# Shaping a nanobody against a putative ATP-binding protein

The target is a putative ATP-binding protein from Microbacteriaceae, possibly a single domain of it.

Target sequence: MEIRIGIEHSAREITFESNQSAAEIETLLTDAFKSGVARFVDDRERVFLVNAEKITFLEIGEETQRRIGFVA

Starting nanobody, numbered sequentially along the chain: QVQLVESGGGVVQPGRSLRLSCAASGFSGFFLSSGWYRQAPGKQRELVASIRYIRGRTNYADSVKGRFTISRDNSKNTMYLQMNSLKPEDTAVYYCATNAFDLSILRSGIHWGQGTQVTVSS

Every structure and outcome here is a computational prediction, with no binding measurement behind it.

## CDR3 and CDR1 at the target's helix and strand

What does L103->F do in the binder's CDR3? Predicted binding is about unchanged. Both leucine and phenylalanine rest against target E26, so the ring finds no new partner. The starting nanobody remains the template, the best design so far, on which each substitution is made.

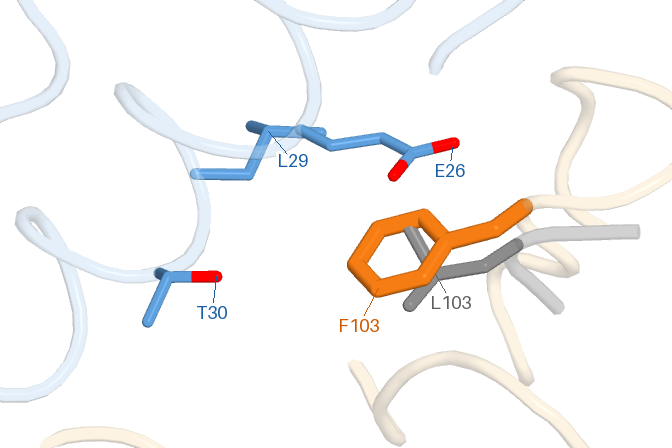
L103->F beside target E26, L29 and T30, with the old side chain in gray, the new one in orange and target residues in blue. Here and below, any dashes link polar atoms that lie close in one sampled model; the text counts only contacts that most of the models share.

Does adding a charge to CDR3 with G109->E matter? The calculation has no real preference. The pose shifts, but neither residue keeps a steady contact with the target, and the template stays.

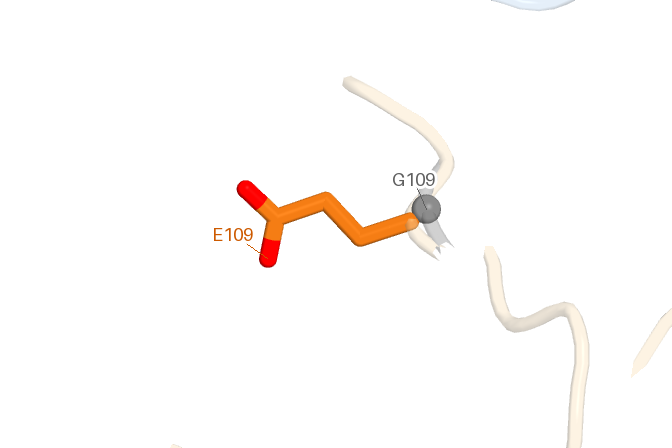
G109->E, with the old binder overlaid on the new pose and no target residue near enough to draw.

How does F31->M fare in CDR1? Expected affinity stays about the same. Either side chain only grazes target F33. The pose shifts, bringing binder F30 against target E26 and binder S108 against target F57, but the substitution is not kept.

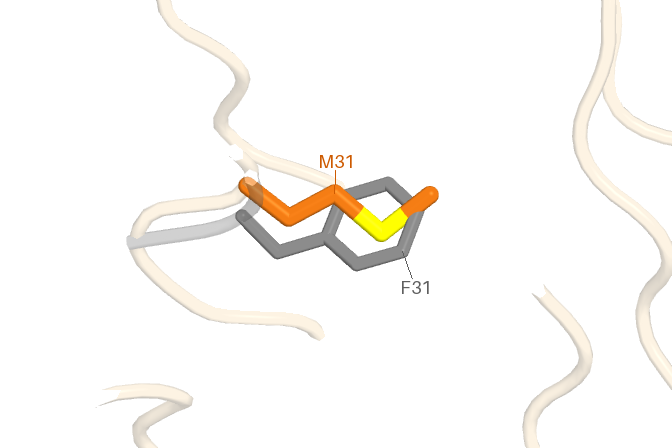
F31->M, with no target residue close enough to show.

What follows from R107->I in CDR3? It is predicted to weaken binding. The arginine lies against target E59 and forms a salt bridge with it, whereas the isoleucine design cannot be placed with confidence. Losing the charge pair is a plausible cause.

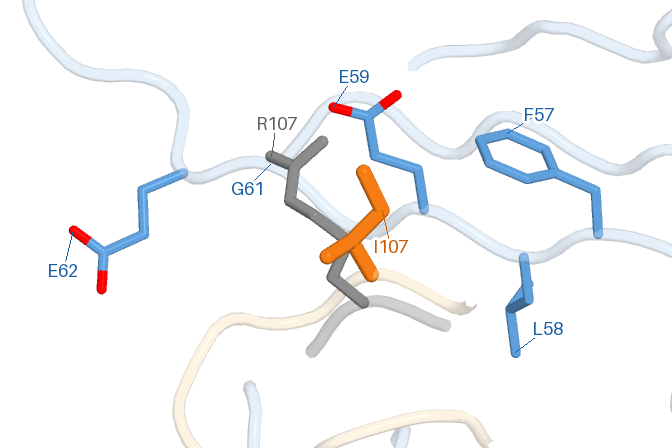
R107->I with target F57, L58, E59, G61 and E62.

What happens with L32->F in CDR1? It is expected to enhance affinity greatly. Leucine only brushes target I55, T56 and F57, while phenylalanine settles against target L29, I55 and L58. The larger ring seems to fill a hydrophobic space between helix and strand. Elsewhere, binder F30, R55 and F101 gain contacts with target E26, E53 and I25, respectively. This design becomes the template.

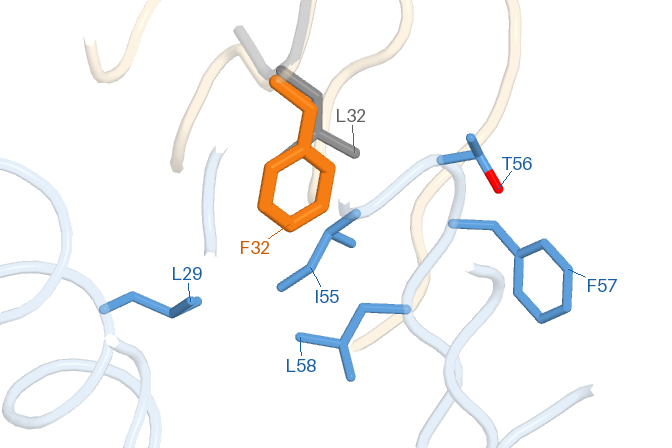
L32->F among target L29, I55, T56, F57 and L58.

With binder F32 in place, how does L103->F fare? It is predicted to destabilize the complex. Position 103 still meets target E26, but binder F30 loses target E26 and T30, and binder F101 loses target I25. The ring may disturb the surrounding fit: a substitution tolerated on one template can be costly on another.

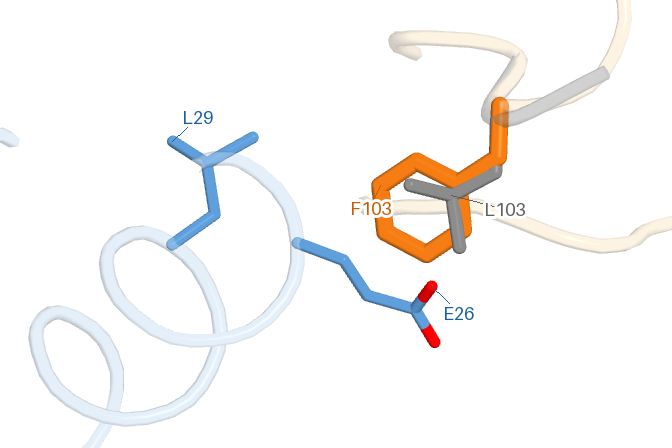
L103->F next to target E26 and L29.

What does S108->R do along the target's strand? It is strongly disfavored by the calculation. Serine makes a backbone-to-backbone hydrogen bond with target L58 and also bonds to that backbone through its side chain. In a different pose, arginine forms a salt bridge with target E8, hydrogen bonds to the backbones of target E53 and T56, and leans on T56. These contacts apparently cannot replace the original strand pairing.

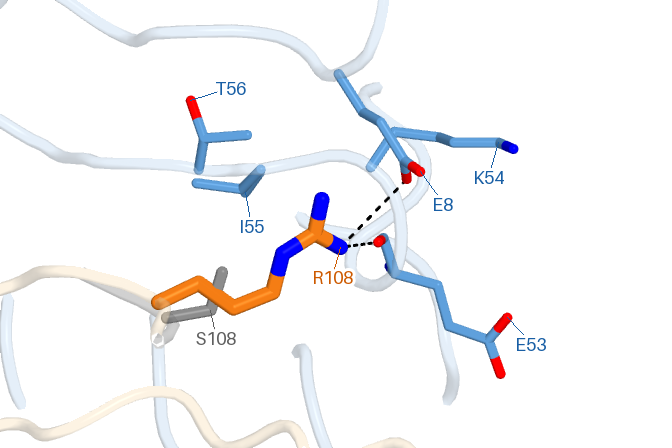
S108->R with target E8 and E53 through T56, the old binder overlaid on the new pose.

## The hydrophobic patch and its rim

How does the binder respond to F32->I? The substitution is expected to reduce affinity. The ring's contacts with target L29, I55 and L58 give way to isoleucine contacts with target F33 and E53, and the pose shifts. Binder F101 gains target F33 and I55, binder I54 trades target A52 for G36, and binder R52 loses its salt bridge to target E8. Since leucine also does less well here, the site seems to need the ring's reach as well as its hydrophobicity.

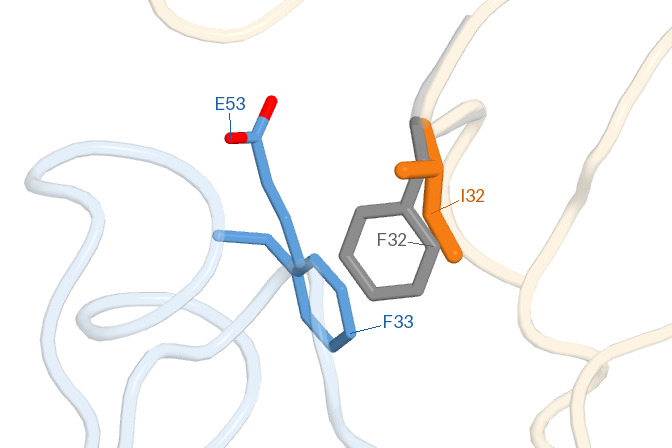
F32->I near target F33 and E53, with the old binder superimposed on the new pose.

What about F101->L in CDR3? It is predicted to weaken binding sharply. Phenylalanine spans target I25, L29, L58 and I60, and with leucine no reliable pose emerges. The smaller side chain probably cannot cover this nonpolar surface from helix to strand.

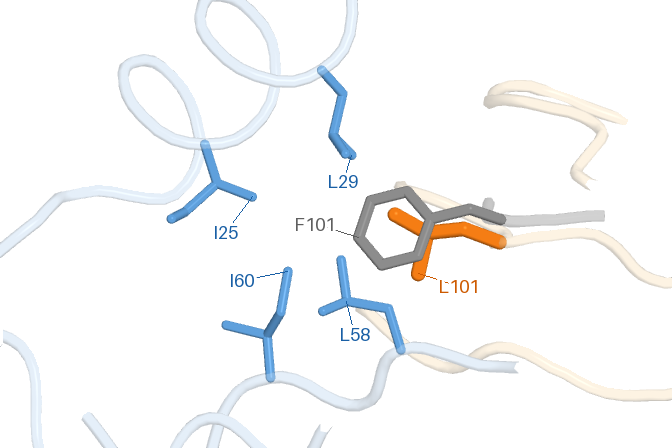
F101->L among target I25, L29, L58 and I60.

What comes of a polar amide nearby, through L103->N? The calculation strongly disfavors it. Leucine lies against target E26, while the asparagine design has no dependable placement. Although glutamate is charged at its tip, its carbon stem may suit a nonpolar neighbor.

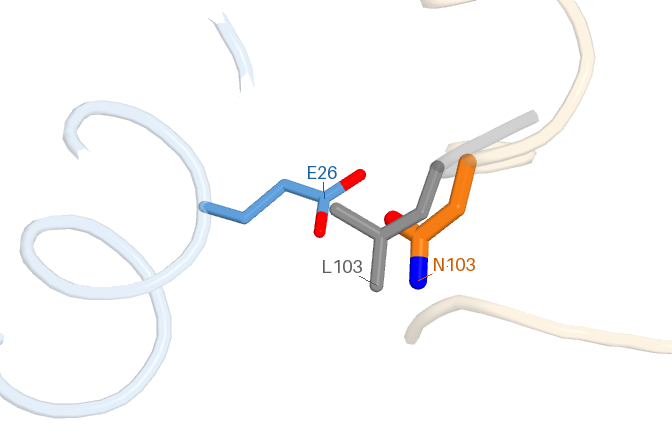
L103->N beside target E26.

And L103->T? It is expected to reduce affinity greatly. Threonine still touches target E26, so the contacts alone do not explain the result. Taken together, the variants suggest that leucine's size and nonpolar character suit this position, with shorter polar residues costing more than a ring.

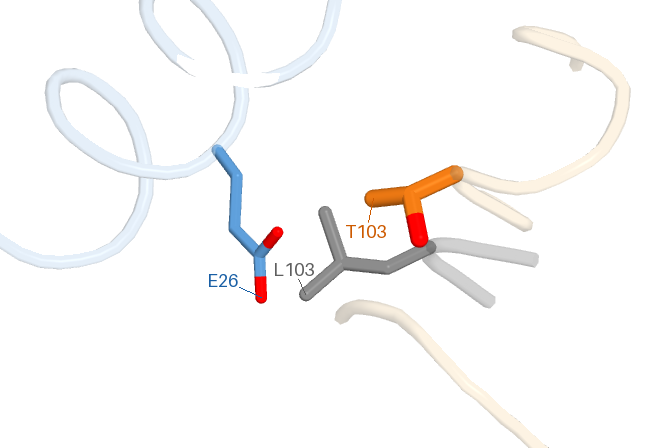
L103->T alongside target E26.

## Around target T56 and F33

What does N99->Y do at the base of CDR3? It is predicted to destabilize the complex severely. Asparagine hydrogen bonds to the backbone of target T56, and with tyrosine the binder's placement becomes uncertain. A bulky ring may not fit where a short amide reaches the backbone.

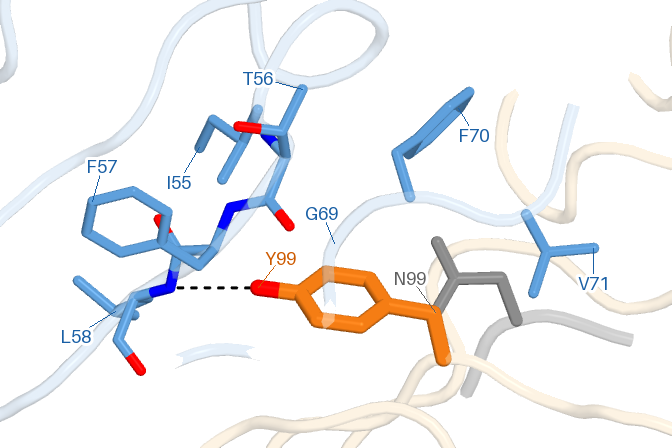
N99->Y with target I55 through L58 and G69 through V71.

How does I54->M play out in CDR2? It is predicted to weaken binding. Methionine meets the same target residues as isoleucine: F33, A52 and E53. However, binder R52 loses contact with target E53, and binder R55 loses its hydrogen bond to the backbone of target S35. The longer side chain may nudge its loop neighbors out of place.

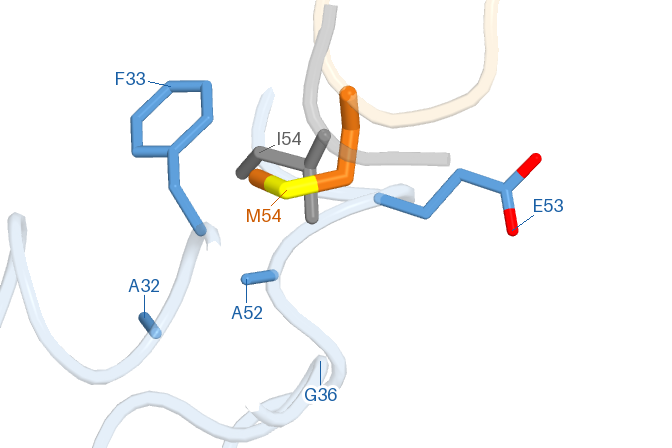
I54->M among target A32, F33, G36, A52 and E53.

What if the binder's amide is lengthened, with N99->Q? This design is disfavored by the calculation. Glutamine keeps the hydrogen bond to the backbone of target T56 and adds packing against target T56 and F70. Binder F32 also reaches target F57, binder R52 bonds to the backbone of target I55, and binder R57 forms a salt bridge with target E8. These gains leave the outcome unexplained, though both replacements at position 99 point to a preference for the short amide.

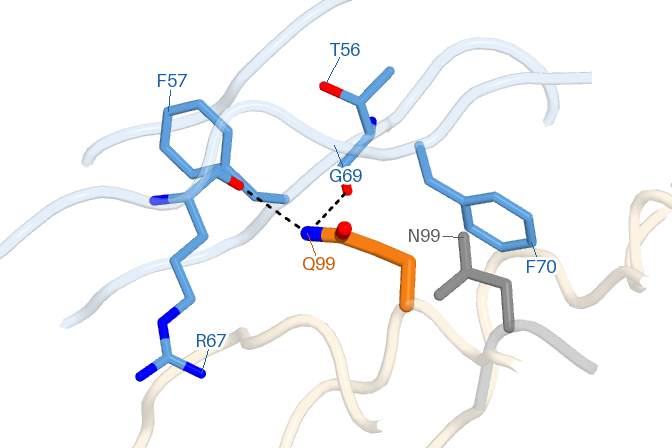
N99->Q with target T56, F57, R67, G69 and F70.

What is the effect of F30->I in CDR1? It is expected to reduce affinity substantially. Phenylalanine lies along the target helix over E26, L29, T30 and F33, while isoleucine reaches only L29 and F33. Binder F32 gains target F33, but binder R52 and R55 both lose target E53. A broad ring probably covers the helix better than a branched chain.

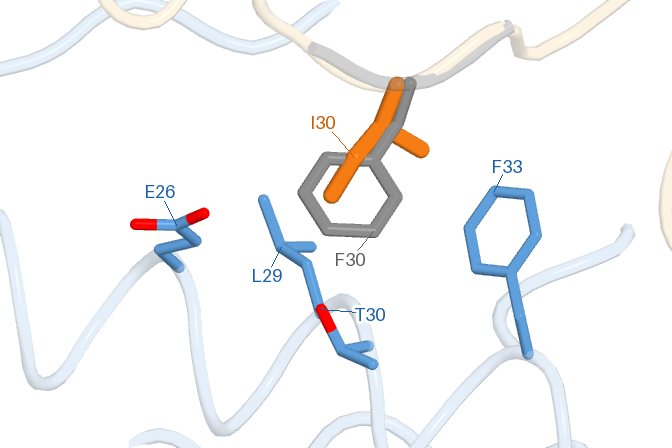
F30->I against target E26, L29, T30 and F33.

Where does I54->V lead in CDR2? It is predicted to strengthen binding. Valine keeps the contacts with target F33, A52 and E53 despite being one carbon smaller. Binder F32 gains target F33, while binder R55 loses target E53. Given the methionine result, a compact side chain may let this loop sit more comfortably. This design becomes the template, carrying both F32 and V54.

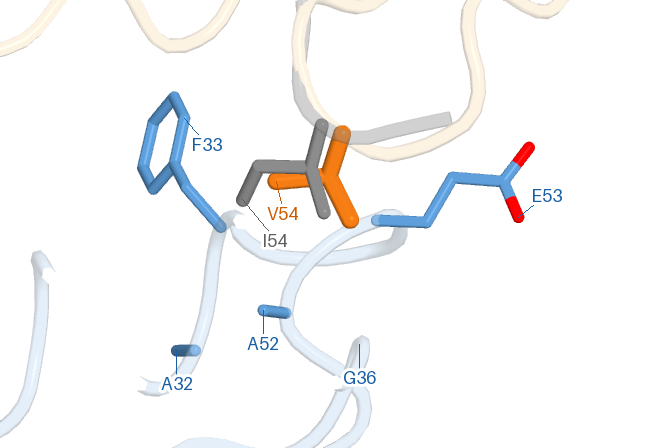
I54->V among target A32, F33, G36, A52 and E53.

How does valine fare in CDR1, with F30->V? It is predicted to destabilize the complex markedly. Like isoleucine, valine holds target L29 and F33 but gives up E26 and T30, again suggesting that coverage of the helix matters. Binder R107 no longer sits near the like charge of target R4, but any relief appears too small to compensate.

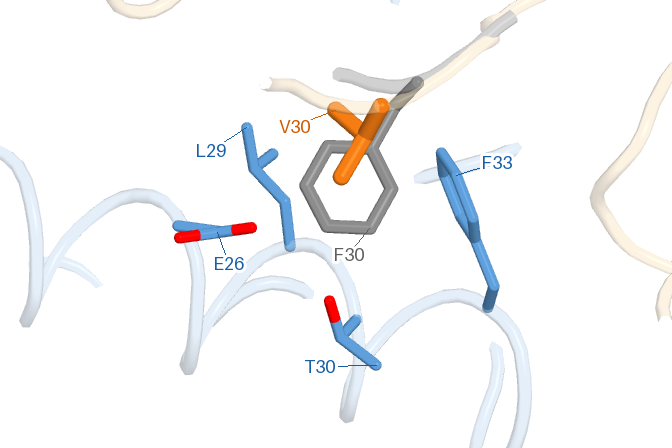
F30->V against target E26, L29, T30 and F33.

## The interface as a whole

The best design overall is L32->F + I54->V. The calculation strongly favors it over the starting nanobody, and its interface is predicted with moderate confidence.

Its sequence: QVQLVESGGGVVQPGRSLRLSCAASGFSGFFFSSGWYRQAPGKQRELVASIRYVRGRTNYADSVKGRFTISRDNSKNTMYLQMNSLKPEDTAVYYCATNAFDLSILRSGIHWGQGTQVTVSS

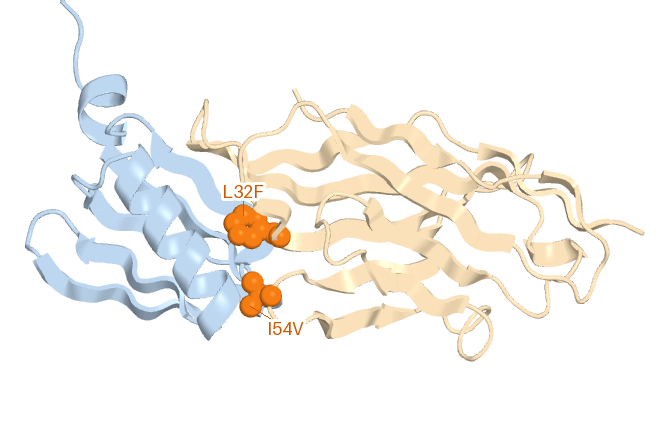
The whole final complex, with the target in pale blue, the binder in pale orange and the side chains of L32->F + I54->V as orange spheres.

The predictions favor a binder that covers the target's hydrophobic helix and strand with aromatic rings. Phenylalanine is preferred at binder position 30 along the helix, at 32 against target F33, I55 and L58, and at 101 against target I25, L29 and L58. At the rim, they favor aliphatic residues of the appropriate size: a compact valine at binder position 54 and leucine at 103.

Along the target's strand, the favored arrangement is polar. Binder N99 and S108 use short side chains to reach the backbones of target T56 and L58, binder L106 pairs its backbone with target I60, and binder R107 supplies a positive charge for target E59.

The predictions argue against replacing those rings with aliphatic side chains, enlarging binder positions 99 or 108, lengthening 54, putting a short polar residue or a ring at 103, or removing the charge at 107. Extra contacts alone are no assurance of better predicted binding.